The surface that this nanobody covers on its target, a DUF4258 domain-containing protein from Halobacterium, is built from helices, a short loop and a piece of strand. It offers a hydrophobic patch, a cluster of positively charged side chains and several neutral polar groups.

Target sequence: MSLSIPRDPSHYQLTIHAKQRRRERDIPLDAIAATIEEGEVRRTHKSGSRLFVGDVAGRDEPLGVVADVTDGDIQTVCWRTS

Starting nanobody: QVQLQESGGGLVQAGGSLTLSCAVSGLTFSDYAMGWFRQAPGKEREFVAAINKGGTGTYYTDSVKGRFTISRDNAKNTVFLQMNSLKPEDTAVYYCAAFETVGYIISTREYDYDYWGQGTQVTVSS

In silico complex, binder last:
Amino acid sequence: MSLSIPRDPSHYQLTIHAKQRRRERDIPLDAIAATIEEGEVRRTHKSGSRLFVGDVAGRDEPLGVVADVTDGDIQTVCWRTS
Amino acid sequence: QVQLQESGGGLVQAGGSLTLSCAVSGLTFSDYAMGWFRQAPGKEREFVAAINKGGTGTYYTDSVKGRFTISRDNAKNTVFLQMNSLKPEDTAVYYCAAFETVGYIISTREYDYDYWGQGTQVTVSS
């Protein structure tokens, strides 16, 4: 397969918005990194964006990480409910 | 409250050495890459050196390579800049800065850094 989505957290940086959201929502940086590394990748409404979804120890809700995979900007992070 | 406090600046003769320290509080220090920037009179602030959050990677602007060494002590929440073989062109206000990262990266771009110290003056006389 020719296309790959970068799974190395060093490809990505948190935007100001994503930093604000992770602090508000008490999302650990290690959880964000792990979700990028091993999470399920899903499409979003924006063509350059992907949603990474991963389980986090000690939480019932999986973590969602929305990032533009071409420039590496993590656009938002949230605990996924329902 | 996040605070970055530089110290160790002063007046030194060319060829001399200084060690700058930056004490960091109000954040989880091990989540941050750290950088040193400097601003000479009449010039824009420029990148000097950076160290990733693990201390495993360092980067230097070309003019300081071989003379300056960045290091960190995560137990003391402190980043250091050892400056050797100082030149008059190293005269500047030196700032430490913190960059929250998910990976083991640094940045040379000042707008990526989230928190900044107030600076310490280094003056190198000829």
């Amino acid at each position: 397969m020719s296309l790959s989505i970068p799974r190395d957290p060093s490809h990505y940086q948190l935007t100001i918005h994503a930093k604000q959201r992770r602090r508000e929502r008490d999302i650990p940086l290690d959880a964000i990194a792990a979700t990028i590394e091993e999470g399920e990748v899903r499409r979003t409404h924006k063509s350059g964006s992907r949603l990474f979804v991963g389980d986090v120890a000690g939480r019932d809700e999986p973590l969602g990480v929305v990032a533009d995979v071409t420039d590496g900007d993590i656009q938002t992070v949230c605990w996924r409910t329902s | 409250q996040v605070q970055l406090q530089e110290s160790g600046g002063g007046l030194v003769q060319a060829g001399g050495s200084l060690t700058l320290s930056c004490a960091v509080s109000g954040l989880t220090f091990s989540d941050y890459a750290m950088g040193w920037f400097r601003q000479a009179p009449g010039k824009e602030r420029e990148f000097v050196a950076a160290i990733n959050k693990g201390g495993t990677g360092t980067y230097y602007t070309d003019s300081v390579k071989g003379r300056f060494t960045i290091s960190r002590d995560n137990a003391k929440n402190t980043v250091f800049l050892q400056m050797n073989s100082l030149k008059p062109e190293d005269t500047a206000v030196y700032y430490c800065a913190a960059f929250e990262t998910v990976g083991y990266i640094i940045s040379t771009r000042e707008y990526d850094y989230d928190y900044w110290g107030q600076g310490t003056q280094v003056t190198v006389s000829s």

All structures and binding outcomes here were predicted by computation, and none was measured. Residues are numbered sequentially along each chain, not by an antibody scheme.

At the start, the binder's CDR3 loop made most of the contacts. Its Glu100 and Asp114 met the target's positive charges, Val102 lay on the hydrophobic patch, and Tyr104 and Ile105 sat by target Ser10. Each candidate was compared with its parent, the best design up to that point.

The first candidate combined V102I and I105H in CDR3, and predicted binding improved. Ile102 kept valine's contacts with target Leu14, Ile32 and Ile74, and its extra carbon extended them to Pro9 and Leu29. His105 traded isoleucine's packing against target Ser10 for glancing contact with Ser10, Tyr12 and Gln13. Fuller hydrophobic packing is a plausible cause, though neither mutation was tested alone. Both were carried forward.

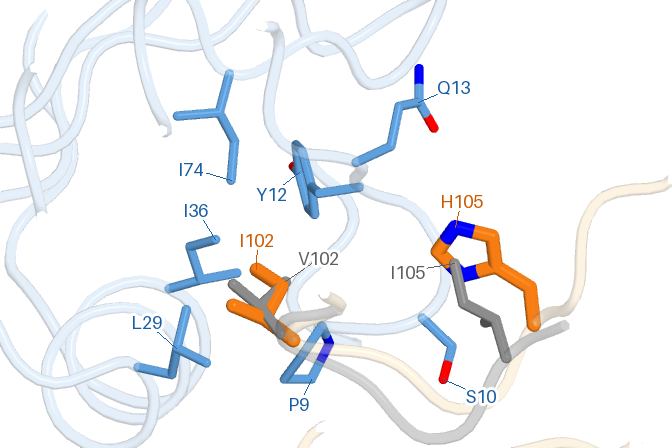
V102I and I105H, with old side chains in gray, new ones in orange, and target Pro9, Ser10, Tyr12, Gln13, Leu29, Ile36 and Ile74 in blue. Here and below, any dashes link polar atoms that lie close in one sampled model; only those that persist from model to model count as bonds in the text.

F99N, also in CDR3, greatly improved predicted binding. The phenylalanine had no stable target contact, whereas asparagine hydrogen-bonded to target Gln13 and Lys19. An amide can both donate and accept hydrogen bonds, which probably suits these polar partners. Binder Ile102 also reached target Ala33, binder Arg109 formed a salt bridge with target Asp73, and binder Asp112 settled against Gln13. This candidate became the parent.

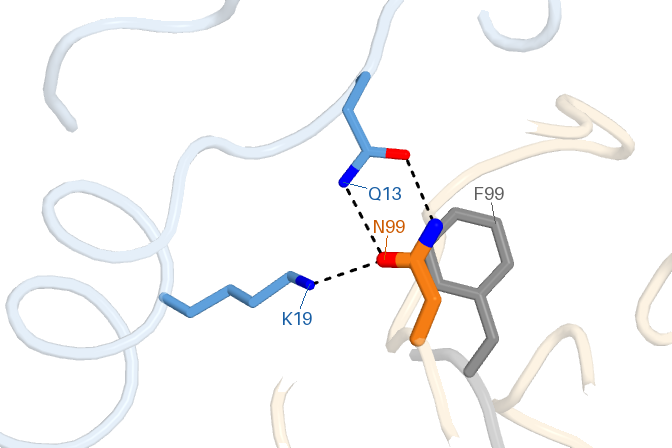
F99N with target Gln13 and Lys19.

With G103D in CDR3, predicted binding was sharply reduced. Glycine had only brushed target Pro9 and Ser10. Aspartate pressed against both and hydrogen-bonded to the Ser10 backbone, but lay close to the like charge of target Asp8. Hydrogen bonds from binder Asn99 to target Gln13 and from the binder's Tyr104 backbone to Ser10 disappeared. Repulsion and these losses probably outweighed the new contacts.

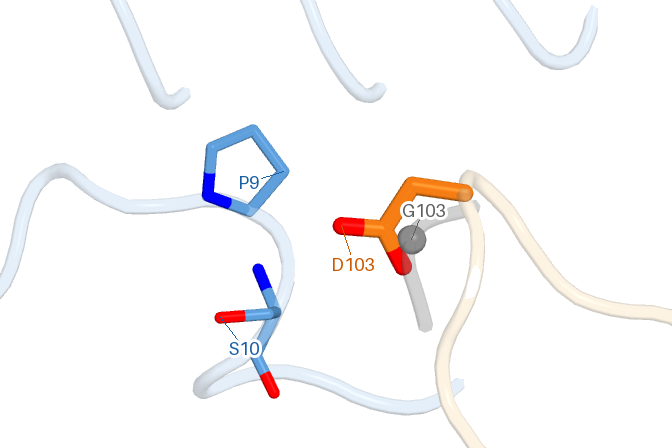
G103D beside target Pro9 and Ser10.

I102E greatly reduced predicted binding. Isoleucine had nestled among target Pro9, Leu14, Leu29, Ile32 and Ala33, and with glutamate the binder could not be placed reliably. The likely reason is the cost of stripping water from a charge in a nonpolar patch.

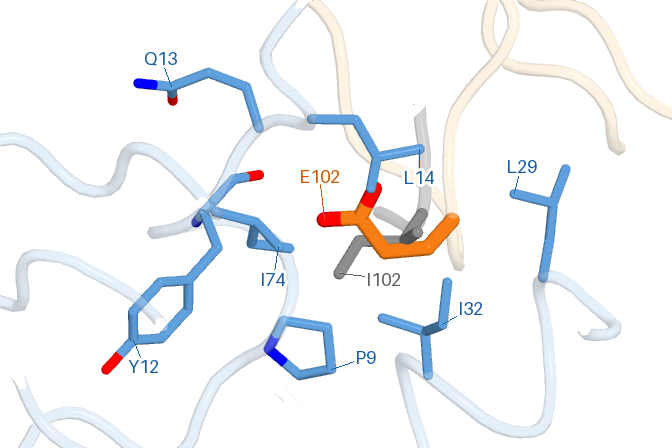
I102E with target Pro9, Tyr12, Gln13, Leu14, Leu29, Ile32 and Ile74.

Pairing G103Q with Y113F in CDR3 reduced predicted binding severely. In the parent, Gly103 grazed target Pro9 and Ser10, and Tyr113 grazed target Ile16. The candidate had no trustworthy pose. Position 103 may have little tolerance for a side chain, but the two effects cannot be separated.

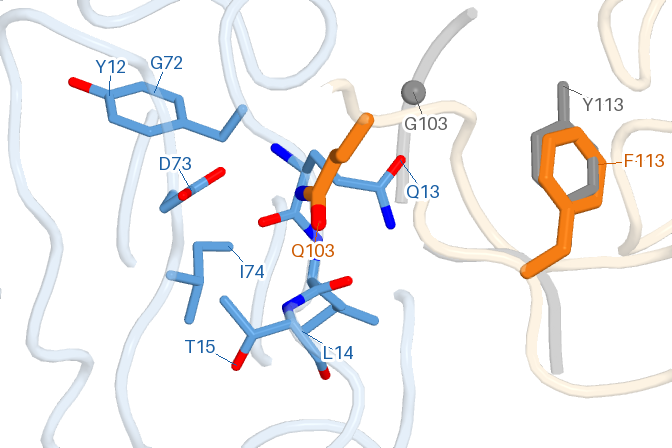
G103Q and Y113F laid onto the parent's pose, with target Tyr12, Gln13, Leu14, Thr15, Gly72, Asp73 and Ile74.

Predicted binding fell steeply when E100W and H105V were made together. Binder Glu100 had formed salt bridges with target Arg22 and Arg23, while binder His105 had hydrogen-bonded to the backbone of target Ser10 and leaned on Gln13. Tryptophan has no charge and valine no polar side chain, so either mutation could explain why no dependable complex emerged.

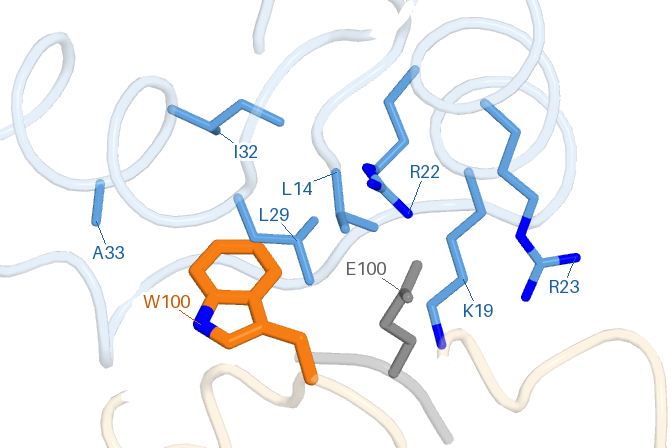
E100W with target Leu14, Lys19, Arg22, Arg23, Leu29, Ile32 and Ala33.

E100D alone also greatly reduced predicted binding, leaving the binder's placement uncertain. Aspartate keeps the charge but is one methylene shorter. Glutamate had lain against target Lys19 and Leu29 while bridging both arginines, so this position appears to need reach as well as charge.

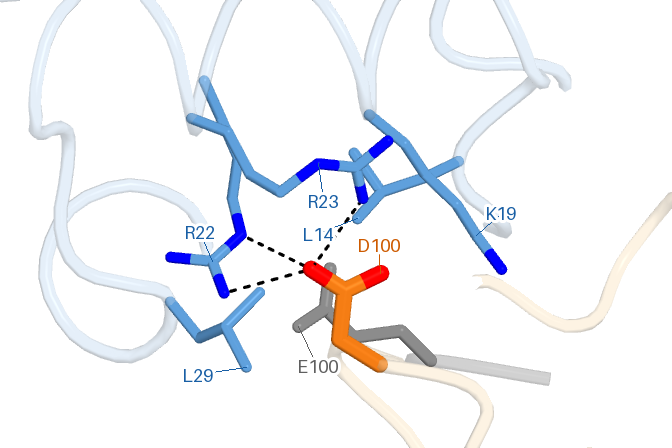
E100D with target Leu14, Lys19, Arg22, Arg23 and Leu29.

In CDR1, Y32N reduced predicted binding. Tyrosine had lightly touched target Arg23, and asparagine made no lasting contact. Binder Asn99 and Asp112 both lost hold of target Gln13, suggesting that the tyrosine helps to position CDR3.

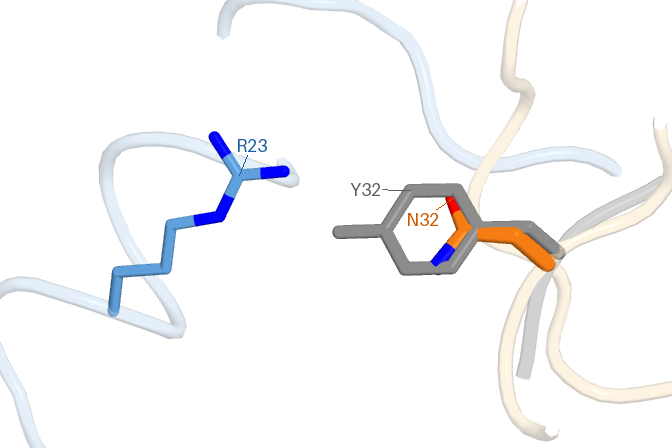
Y32N near target Arg23.

Y113I lowered predicted binding too. The tyrosine's faint contact with target Ile16 vanished, and although binder His105 gained contacts with target Ser10 and Tyr12, binder Asn99 and Asp112 again let go of target Gln13. Tyr113 may therefore support the loop's shape.

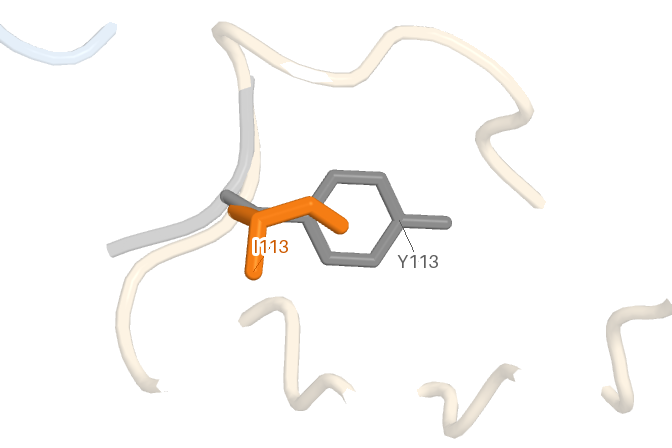
Y113I, with no target residue close enough to be drawn.

The candidate carrying Y32Q showed reduced predicted binding. Although longer than asparagine, glutamine did not keep the light touch on target Arg23 either. Binder Tyr115 gained a hydrogen bond to that arginine, but the same two contacts with target Gln13 were lost, along with the salt bridge from binder Arg109 to target Asp73.

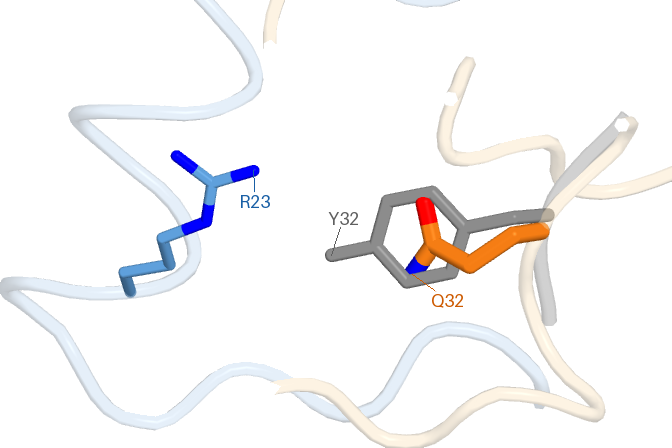
Y32Q near target Arg23.

D31L in CDR1, together with R109W in CDR3, caused a large reduction in predicted binding. Asp31 had rested on target Leu29 and Arg109 had paired with target Asp73, and the candidate could not be positioned with confidence. Leucine might seem a natural partner for Leu29, but its effect cannot be told apart from that of removing the arginine.

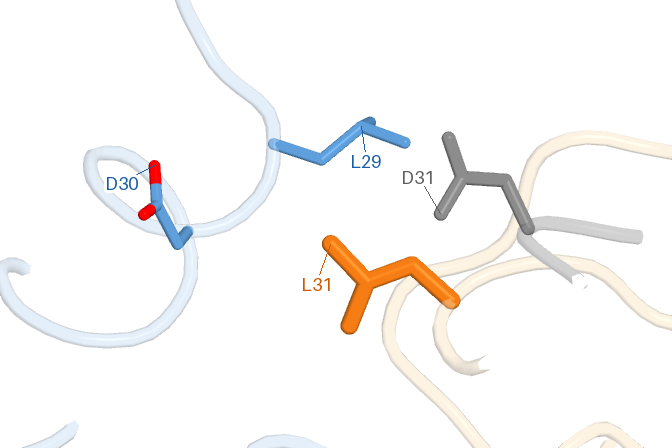
D31L with target Leu29 and Asp30.

Y32F greatly reduced predicted binding. Removing only the hydroxyl ended the light contact with target Arg23, separated binder Asn99 and Asp112 from target Gln13, and took binder Ile102 off target Ala33. Since both amides also fell short, the position seems to favor ring and hydroxyl together. The contacts do not fully explain why phenylalanine fared worst.

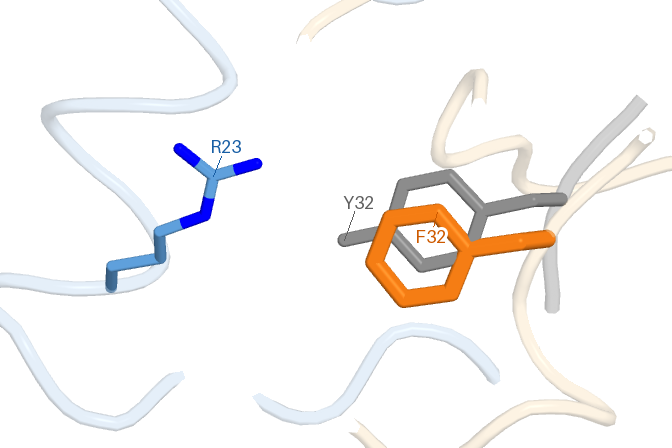
Y32F near target Arg23.

Predicted binding was much reduced by S107N in CDR3. Serine and asparagine alike only skimmed target Gln13, so local contacts offer no explanation. Elsewhere, binder Glu100 gained a backbone hydrogen bond to target Lys19, but binder Asn99 lost its bond to Gln13 and binder Ile102 left target Pro9 and Ala33. The larger side chain may have shifted the loop.

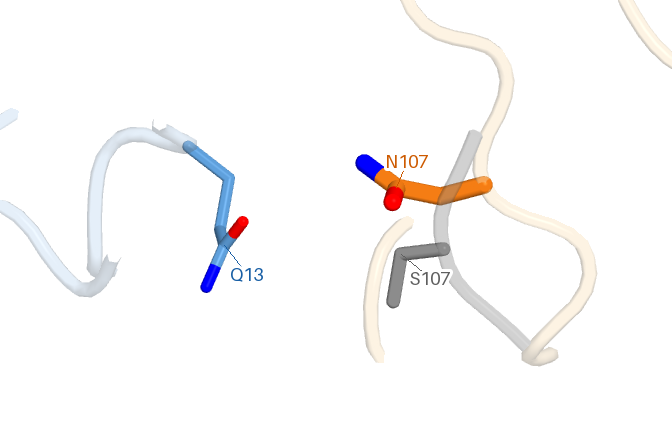
S107N beside target Gln13.

Combining D31T with Y113R strongly reduced predicted binding. The mutations replaced the binder residues lying on target Leu29 and near Ile16, and no reliable pose remained. An added positive charge near the target's basic cluster could be unfavorable, but neither mutation was isolated.

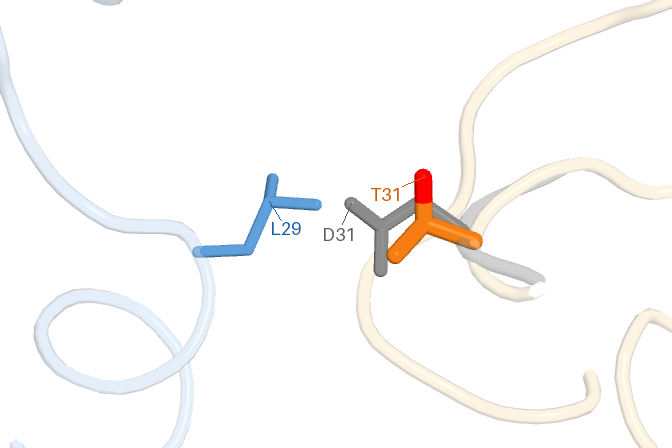
D31T with target Leu29.

Y104N in CDR3, made on a parent that still carried only V102I, I105H and F99N, improved predicted binding and was kept. Both residues hydrogen-bonded to target Ser10 through their backbone, so that bond did not need the ring. Neighboring binder His105 gained packing against target Ser10 and Tyr12 and a hydrogen bond to Gln13, perhaps because the smaller residue let the loop settle. Binder Asp114, however, lost a salt bridge that it had made with target Arg23 in the parent.

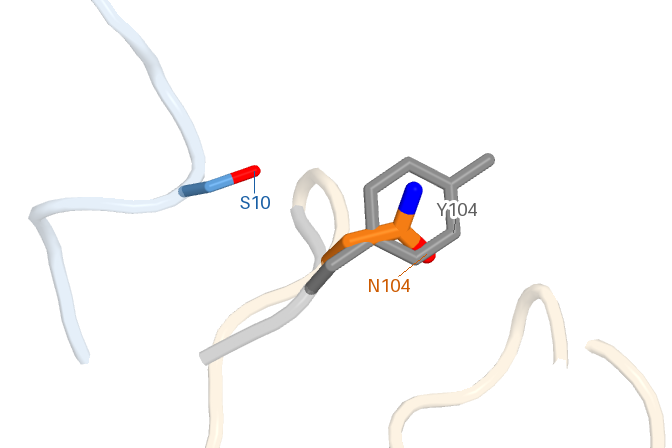
Y104N beside target Ser10.

With D114E in CDR3, predicted binding improved, and the mutation was retained. Glutamate preserved aspartate's packing and salt bridge with target Lys19 and added a salt bridge to Arg23. Its extra methylene probably let one carboxylate reach both charges.

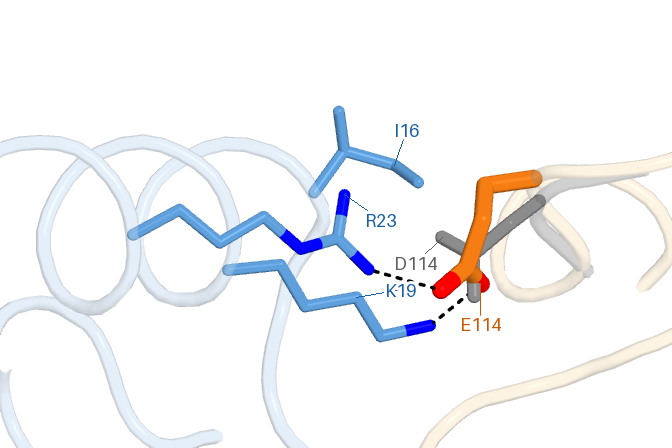
D114E with target Ile16, Lys19 and Arg23.

The best design thus carried F99N, V102I, Y104N, I105H and D114E. Its predicted binding was greatly improved over the start, and its interface was modelled with confidence.

Final nanobody: QVQLQESGGGLVQAGGSLTLSCAVSGLTFSDYAMGWFRQAPGKEREFVAAINKGGTGTYYTDSVKGRFTISRDNAKNTVFLQMNSLKPEDTAVYYCAANETIGNHISTREYDYEYWGQGTQVTVSS

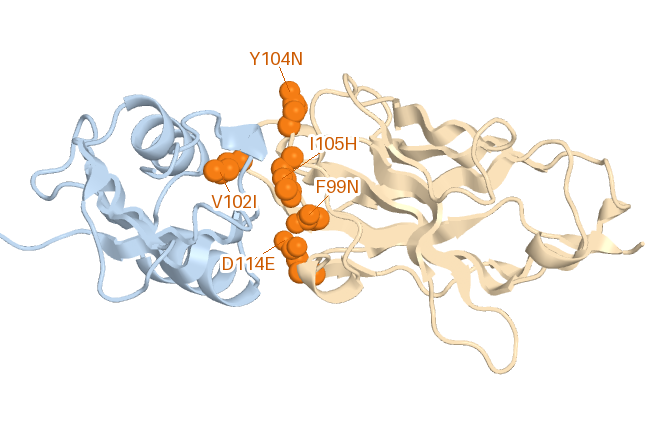
The whole final complex, with the target in pale blue, the binder in pale orange and the side chains that differ from the start as orange spheres.

Against this target, the predictions favor a CDR3 that matches each part of the surface. Glutamates at binder positions 100 and 114 serve the target's Lys19, Arg22 and Arg23 better than the shorter aspartate. A nonpolar side chain such as isoleucine at 102 covers the patch around target Leu29 and Ile32. Binder Asn99, His105 and the backbone of Asn104 supply hydrogen bonds around target Ser10, Gln13 and Lys19, while binder Arg109 pairs with target Asp73.

The predictions disfavor a negative charge in the hydrophobic patch or near target Asp8. They also favor keeping the binder's Tyr32, Gly103, Ser107 and Tyr113, which made little contact with the target, yet lowered predicted binding in every candidate that replaced them.